Biochemist: The target is the B12-binding N-terminal domain-containing protein from Alkalibaculum bacchi.

Target sequence: MKTIGVKNNECIVDYDELSKVVGNLDKDQIIHICQGFVNGDLDDDMKEVFIKAMKDGVDRVTKRFECGEYNIKDIIFMRDILDKVMKMIEVAMYRSSF

Starting minibinder: MREKVRELVRILRRLARNFDDSPEAARELLRAYRLFFDIFASGGPETEEEAEALVDAYIEQRGGRGRAYEEERRRFLEAWREYRRRRQ

Predicted structure:
């Protein structure tokens, strides 16, 4: 079990939750969680855990594509979501940690 | 340059503005995001050469050109250099 940040306010996201949300291509939840990442006060270790959870989410999408659960339109949808996420992550990188 | 970074750069350049609707292109896109997050989960590029190759491929893949490209490139490399100094 891994926890991404423990905070007084918000942006406490379980590693498995983020991975599942990404794997499900839940656009609104992915954007919401990533907004919390950008606005949060995560140290470098927690940022790395966040990025690793994103990777595990993409691994789930890959498996679903390979087994036929997701089709090419789903992968194009993933691209649309993740292009937004990567722009948000760039903002967080300028703040201090990358 | 690490093979993971070289492979990601290669994929990004192949996918730049020419994503077709084939299963092969979809697999390459999935691999590109997996590589990107894998590299950045472990601290990102490790050398100037890696950082330059990654940022150039990433901006080009998104269609970045001209002054905006040069500005984004400069900001990324400056941020990355600061990060490397802080992590020493």
């Amino acid at each position: 079990m891994k926890t991404i940040g423990v905070k007084n306010n918000e942006c406490i996201v379980d590693y498995d939750e983020l991975s599942k949300v990404v794997g499900n291509l839940d656009k609104d939840q992915i954007i919401h969680i990533c907004q919390g990442f950008v606005n949060g006060d995560l140290d470098d270790d927690m940022k790395e855990v966040f990025i690793k959870a994103m990777k595990d989410g993409v691994d789930r999408v890959t498996k679903r594509f390979e087994c036929g659960e997701y089709n090419i339109k789903d992968i194009i949808f993933m691209r649309d979501i993740l292009d937004k996420v990567m722009k948000m992550i760039e903002v967080a990188m300028y703040r201090s940690s990358f | 340059m690490r093979e993971k970074v070289r492979e990601l750069v290669r994929i990004l350049r192949r996918l730049a503005r020419n994503f077709d609707d084939s299963p092969e292109a979809a697999r390459e896109l999935l691999r590109a995001y997996r590589l990107f997050f894998d590299i950045f989960a472990s601290g990102g590029p490790e050398t100037e050469e890696e950082a330059e190759a990654l940022v150039d491929a990433y901006i080009e893949q998104r269609g970045g050109r001209g002054r905006a490209y040069e500005e984004e490139r400069r900001r990324f490399l400056e941020a990355w250099r600061e990060y490397r100094r802080r992590r020493q």

Structural biologist: All structures and binding effects here are computed predictions, not experimental measurements.

Biochemist: What happens when the binder takes Phe19 to Asp, Tyr33 to Phe, Arg34 to Phe and Ala41 to Ile?

Structural biologist: Predicted binding is sharply reduced. On binder helix 2, position 33 loses its hydrogen bond to target Asp83, and position 34 its salt bridge to target Asp59. Ile41 leaves target Ile51 and Lys52. The starting design remains the incumbent.

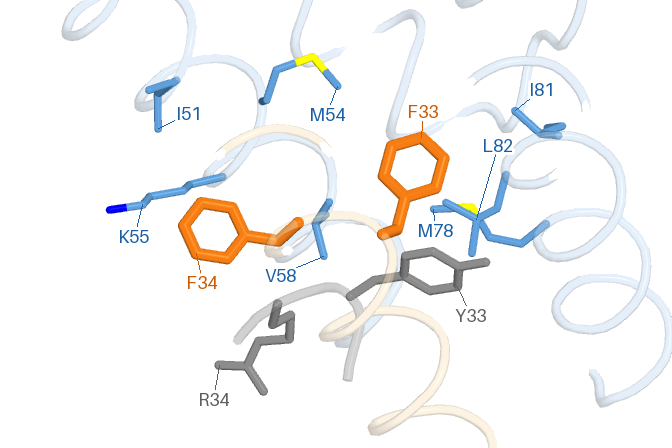
Tyr33 to Phe and Arg34 to Phe near target Met54, Lys55 and Leu82, with old side chains gray, new ones orange and target residues blue. The close-ups each come from a single predicted structure, whose polar contacts are dashed; the text goes by what most predictions agree on, which may be fewer bonds.

Biochemist: And Ser22 to Ala with Leu30 to Phe?

Structural biologist: The calculation strongly disfavors them. Leu30, on helix 2, nestles among target Val61, Thr62, Phe65, Ile75 and Met78. Phenylalanine keeps those and adds target Val58, but binder Tyr33 and Arg34 lose that valine, suggesting that the ring crowds its neighbors.

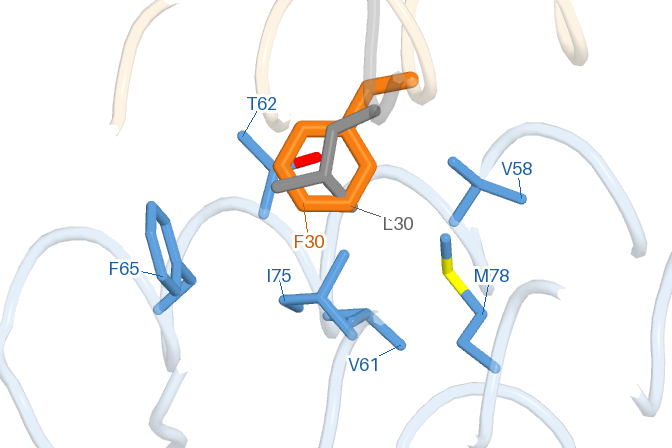
Leu30 to Phe among target Val58, Phe65, Ile75 and Met78.

Biochemist: What about Ala26 to Val, Glu72 to Ser, Arg86 to Tyr and Arg87 to Lys?

Structural biologist: The modelled interface deteriorates badly. On helix 4, Lys87 loses arginine's salt bridges to target Asp44 and Glu48. Val26 gains target Ile72, but binder Leu30 slips off target Val61, perhaps nudged by the added bulk.

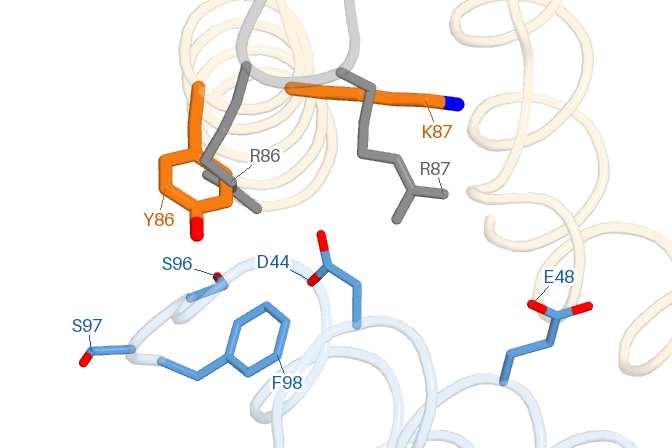
Arg86 to Tyr and Arg87 to Lys near target Asp44 and Glu48.

Biochemist: How do Phe19 to Pro, Leu30 to Ile, Tyr33 to Phe and Arg75 to Glu fare?

Structural biologist: They are computed to be unfavorable. Ile30, branched nearer the backbone, misses target Val61 and Met78, while Phe33 lacks the hydroxyl that bonds to target Asp83. Positions 19 and 75 had little or no contact to lose.

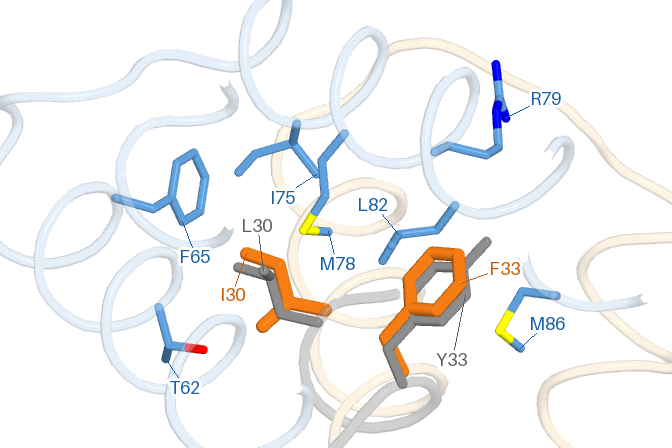
Leu30 to Ile and Tyr33 to Phe beside target Phe65, Met78 and Leu82.

Biochemist: Next comes Leu30 to Val, Asp38 to Lys, Phe76 to Tyr and Arg87 to Met.

Structural biologist: That design is predicted to be very damaging. The shorter Val30 retains only target Thr62 and Ile75. Met87 cannot form salt bridges, and Lys38 puts positive charge beside target Lys55. Those costs probably outweigh Tyr76's new packing against target Glu90 and Tyr94.

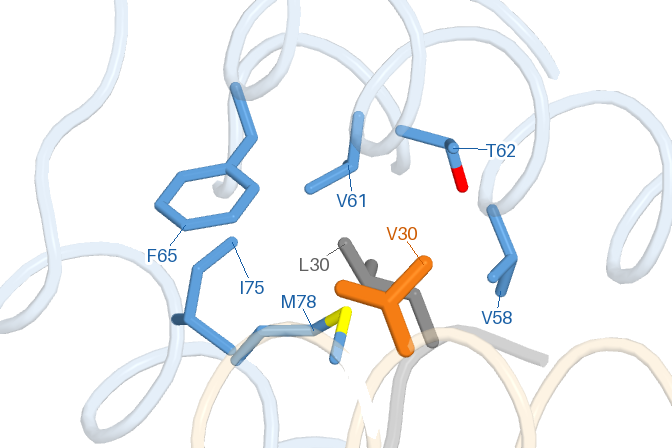
Leu30 to Val near target Thr62, Phe65 and Ile75.

Biochemist: And Leu30 to Val with Tyr33 to Leu, Phe36 to Leu and Ala41 to Val?

Structural biologist: Predicted binding falls steeply. Val30 and Leu33 both cover less of the target, Leu33 holding just target Met78 and Leu82. Although Leu36 gains target Val85 and Ile89, the binder shifts position and its Arg87 parts from target Asp44.

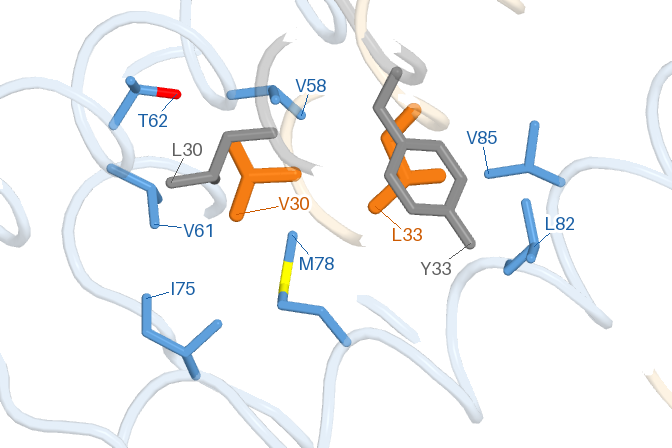
Leu30 to Val and Tyr33 to Leu near target Ile75, Met78 and Leu82.

Biochemist: What do Phe19 to Glu, Leu30 to Val, Tyr83 to Arg and Arg86 to Ser do?

Structural biologist: The calculation disfavors them. Val30 misses target Val61 and Phe65, again suggesting an underfilled pocket. Arg83, on helix 4, pairs with target Asp44 but also approaches the like-charged target Lys47.

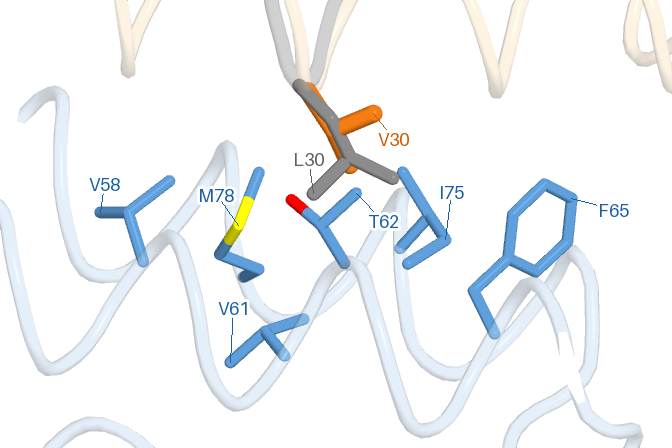
Leu30 to Val beside target Val61, Phe65 and Met78.

Biochemist: How about Phe40 to Tyr with Arg87 to Lys?

Structural biologist: Predicted binding is improved, making this the incumbent. Phe40, on helix 2, only grazed target Ile51; the longer tyrosine settles against it and target Tyr94. Lys87 keeps only the salt bridge to target Asp44, while binder Asp38 gains one to target Lys55. Tyrosine's reach is a plausible cause, though not tested alone.

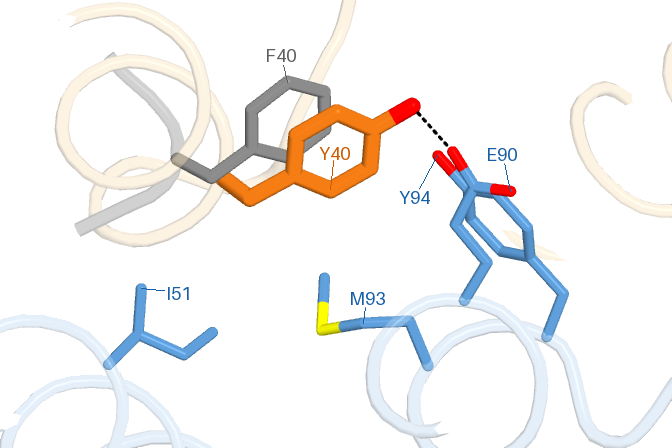
Phe40 to Tyr near target Ile51 and Tyr94.

Biochemist: Then Phe36 to Met, Asp38 to Glu, Arg75 to Glu and Lys87 to Arg?

Structural biologist: The modelled interface improves, and this design becomes the incumbent. Flexible Met36 keeps target Met86, which binder Phe37 now also contacts. Glu38 rests against target Lys55 without the salt bridge, and Arg87 still pairs with target Asp44. These contacts do not clearly explain the gain.

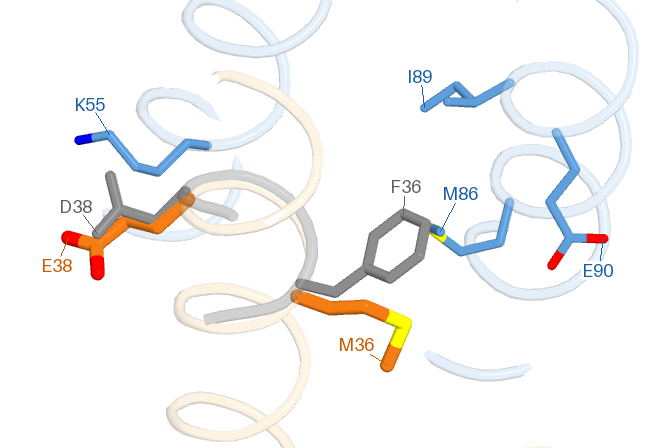
Phe36 to Met and Asp38 to Glu near target Met86 and Lys55.

Biochemist: What follows from Arg10 to Glu, Pro23 to Glu, Arg34 to Phe and Gln61 to Ala?

Structural biologist: The calculation favors them, giving a new incumbent. Phe34 gives up the salt bridge to target Asp59 but lies along target Lys55, possibly relieving arginine's repulsion there. It also appeared in a losing design, so context matters. Position 23 moves from target Ile72 to Phe65. Ala61 loses a hydrogen bond to target Arg79, while binder Gly43's backbone gains one to target Tyr94.

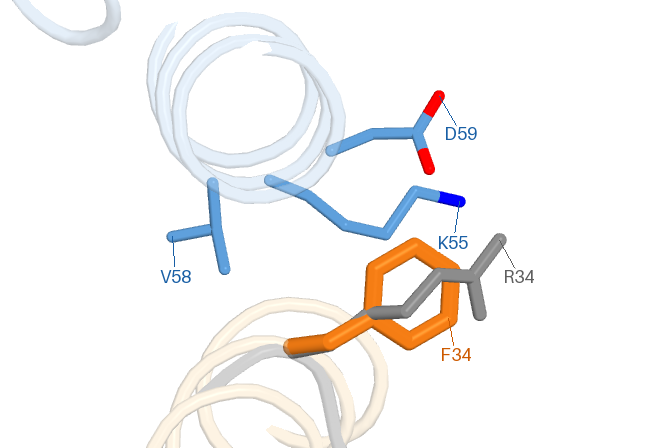
Arg34 to Phe beside target Lys55, Val58 and Asp59.

Biochemist: And Leu30 to Ile, Phe34 to Ile, Glu38 to Trp and Ala79 to Val?

Structural biologist: They are computed to be highly unfavorable. Ile30 again misses target Val61 and Met78, and Trp38 only brushes target Lys55. Val79 reaches target Tyr94, but binder Gly43 and Phe76 lose it, so the valine may be intruding.

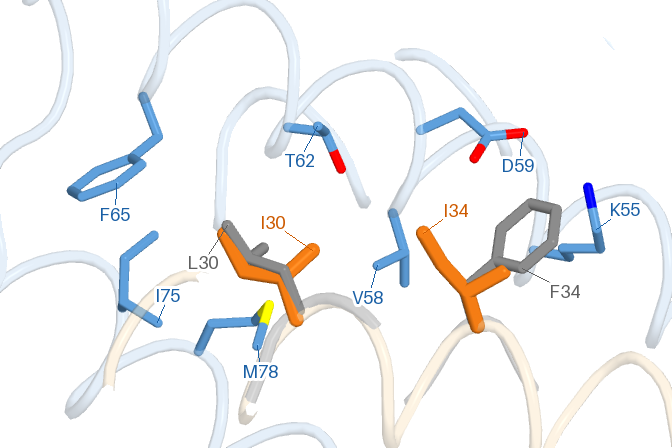
Leu30 to Ile and Phe34 to Ile near target Lys55, Val58 and Ile75.

Biochemist: What of Glu23 to Pro, Met36 to Leu, Glu38 to Asp and Ala41 to Glu?

Structural biologist: Predicted binding is reduced, even though Asp38 and Glu41 both form salt bridges to target Lys55. Glu41 loses alanine's contact with target Ile51 and sits near target Glu48, a likely repulsion. Binder Phe37 also loses target Leu82 and Val85.

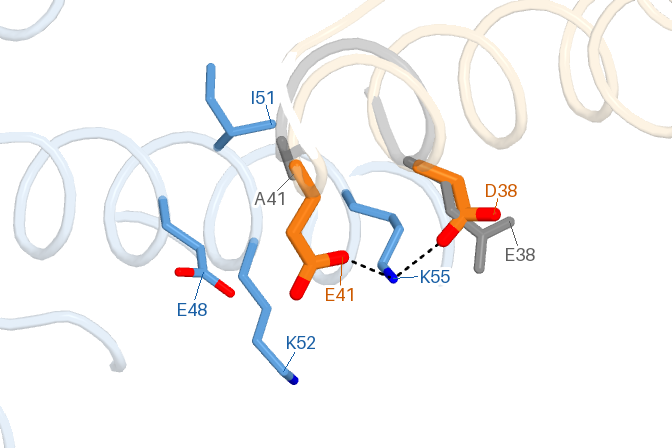
Ala41 to Glu and Glu38 to Asp near target Glu48, Ile51 and Lys55.

Biochemist: How does Phe37 to Glu with Ala79 to Val turn out?

Structural biologist: It is predicted to be severely damaging, and no reliable complex emerges. Phe37, on helix 2, filled a hydrophobic hollow including target Ile51, Met54, Val58, Leu82 and Ile89. Burying a carboxylate there should be costly, though Val79 may contribute.

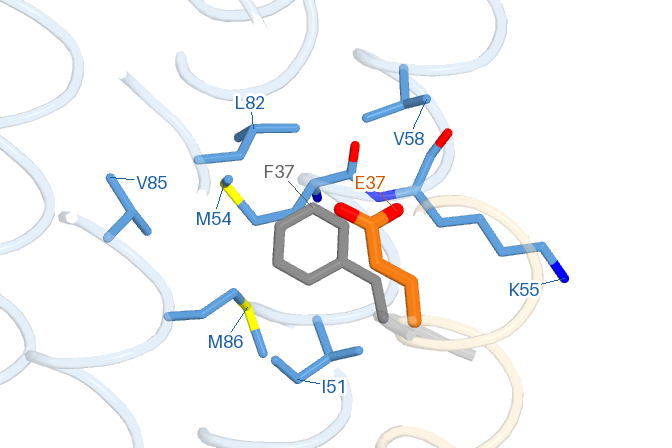
Phe37 to Glu among target Ile51, Met54, Val58 and Leu82.

Biochemist: And Asp21 to Phe, Met36 to Leu, Tyr40 to Ile and Phe76 to Met?

Structural biologist: The modelled interface deteriorates markedly. Ile40 loses target Met93 and Tyr94, and Met76 loses target Glu90 and Tyr94, suggesting that this patch prefers aromatic partners. Phe21, in a loop, merely skims the target.

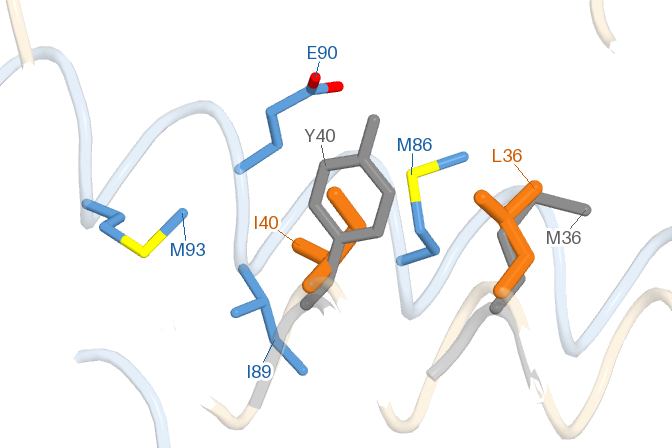
Tyr40 to Ile and Met36 to Leu near target Met86, Ile89 and Met93, with the old binder laid onto the new pose.

Biochemist: What about Phe76 to Arg with Arg86 to Val?

Structural biologist: The pair is disfavored by the calculation. Arg76 forms a salt bridge to target Glu90 but abandons target Tyr94, as do binder Tyr40 and Gly43. The charge pair apparently cannot replace that packing. Val86 also loses arginine's glancing contacts.

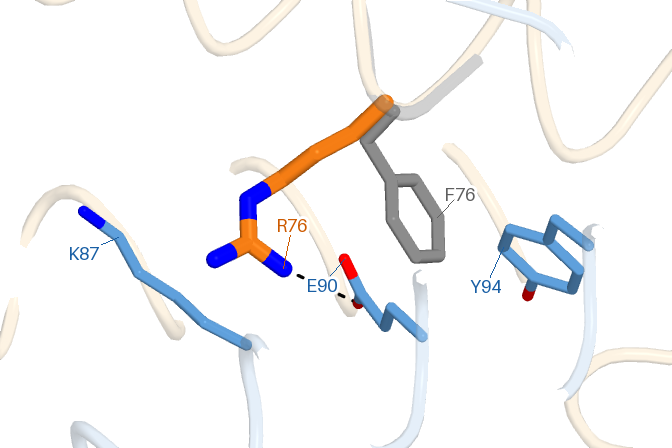
Phe76 to Arg near target Glu90 and Tyr94.

Biochemist: Next is Phe19 to Tyr, Tyr33 to Phe, Tyr58 to Trp and Arg62 to Asn.

Structural biologist: Predicted binding drops. Phe33 gains target Val58 and Met86, yet neither it nor Trp58, on helix 3, keeps tyrosine's hydrogen bond to target Asp83. Asn62 scarcely reaches that aspartate, which may be left short of polar partners.

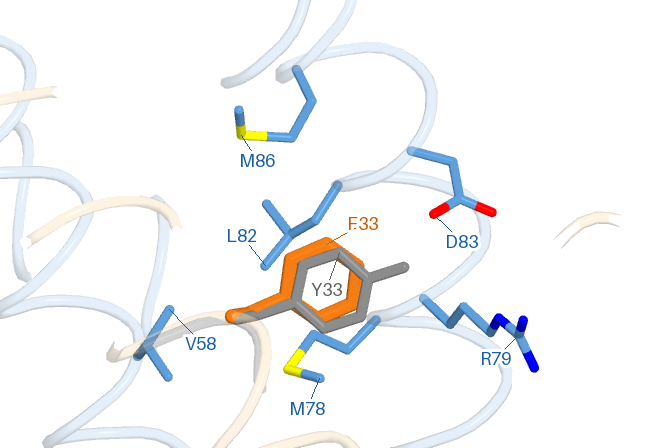
Tyr33 to Phe near target Met78, Leu82 and Asp83.

Biochemist: And Glu23 to Met, Leu29 to Lys, Trp80 to Lys and Arg86 to Leu?

Structural biologist: They are computed to be strongly unfavorable, leaving the binder's placement uncertain. Leu29 lay against target Ile75 and Arg79, where lysine would probably be repelled. Trp80 supported target Tyr94, and removing its ring might also weaken the binder's fold.

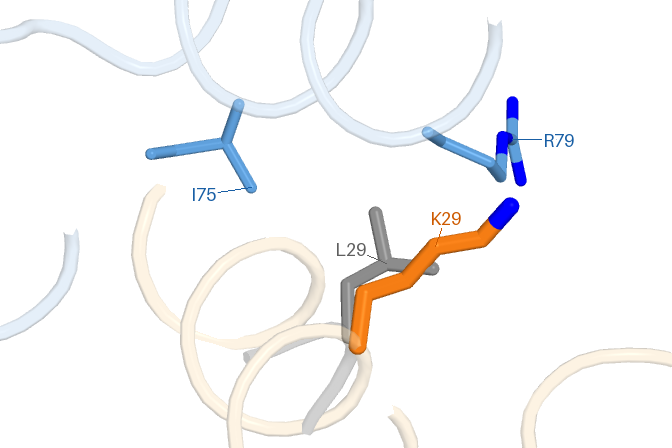
Leu29 to Lys near target Ile75 and Arg79, with the variant laid onto the earlier design's pose.

Biochemist: What do Tyr40 to Trp and Arg62 to Tyr do?

Structural biologist: The modelled interface deteriorates. Trp40 hydrogen-bonds to target Tyr94 but loses target Ile89. Tyr62 stays against target Asp83, while binder Tyr58 loses its hydrogen bond there, perhaps displaced by the new ring.

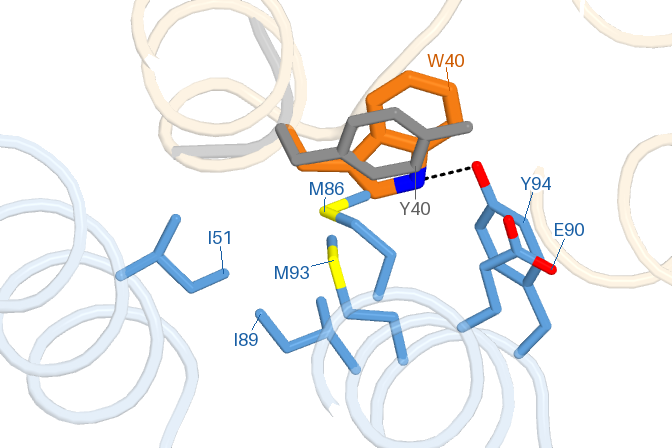
Tyr40 to Trp near target Ile89, Met93 and Tyr94.

Biochemist: And Tyr33 to Phe, Phe34 to Arg, Glu38 to Asp and Ala41 to Glu?

Structural biologist: Predicted binding is greatly reduced. Salt bridges form to target Asp59 and Lys55, but Arg34 sits near that lysine and Glu41 near target Glu48. Those like charges, plus Phe33's missing hydrogen bond to target Asp83, probably outweigh the gains.

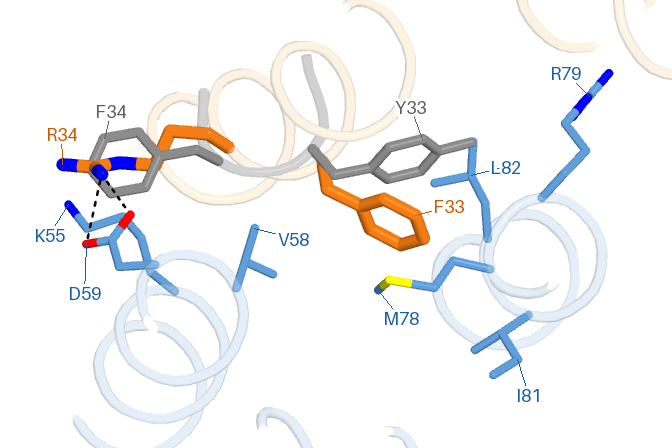
Tyr33 to Phe and Phe34 to Arg near target Lys55, Asp59 and Leu82.

Biochemist: Which design is best overall?

Structural biologist: The incumbent, with a confidently modelled interface and far better predicted binding than the start. It carries Arg10 to Glu, Pro23 to Glu, Arg34 to Phe, Phe36 to Met, Asp38 to Glu, Phe40 to Tyr, Gln61 to Ala and Arg75 to Glu.

Its sequence: MREKVRELVEILRRLARNFDDSEEAARELLRAYFLMFEIYASGGPETEEEAEALVDAYIEARGGRGRAYEEERREFLEAWREYRRRRQ

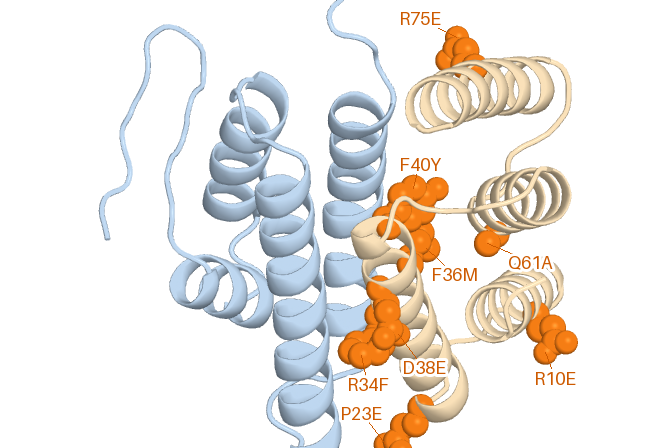
The final complex, with the target pale blue, the binder pale orange and side chains that differ from the start as orange spheres.

Biochemist: So what does this target want?

Structural biologist: The predictions favor a hydrophobic face on binder helix 2: leucine at 30 against target Phe65 and Met78, phenylalanine at 37 against target Met54 and Leu82, and small alanines at 26 and 41. They favor binder Tyr33 and Tyr58 hydrogen-bonding to target Asp83, and binder Tyr40, Phe76 and Trp80 surrounding target Tyr94. At the edges, binder Phe34 and Glu38 lie along target Lys55, and binder Arg87 pairs with target Asp44.

They disfavor reshaping Leu30, removing Tyr33's hydroxyl, placing charge at 29 or 37, and gaining salt bridges at the price of packing or nearby like charges. Since substitutions always came in groups, each preference remains an inference.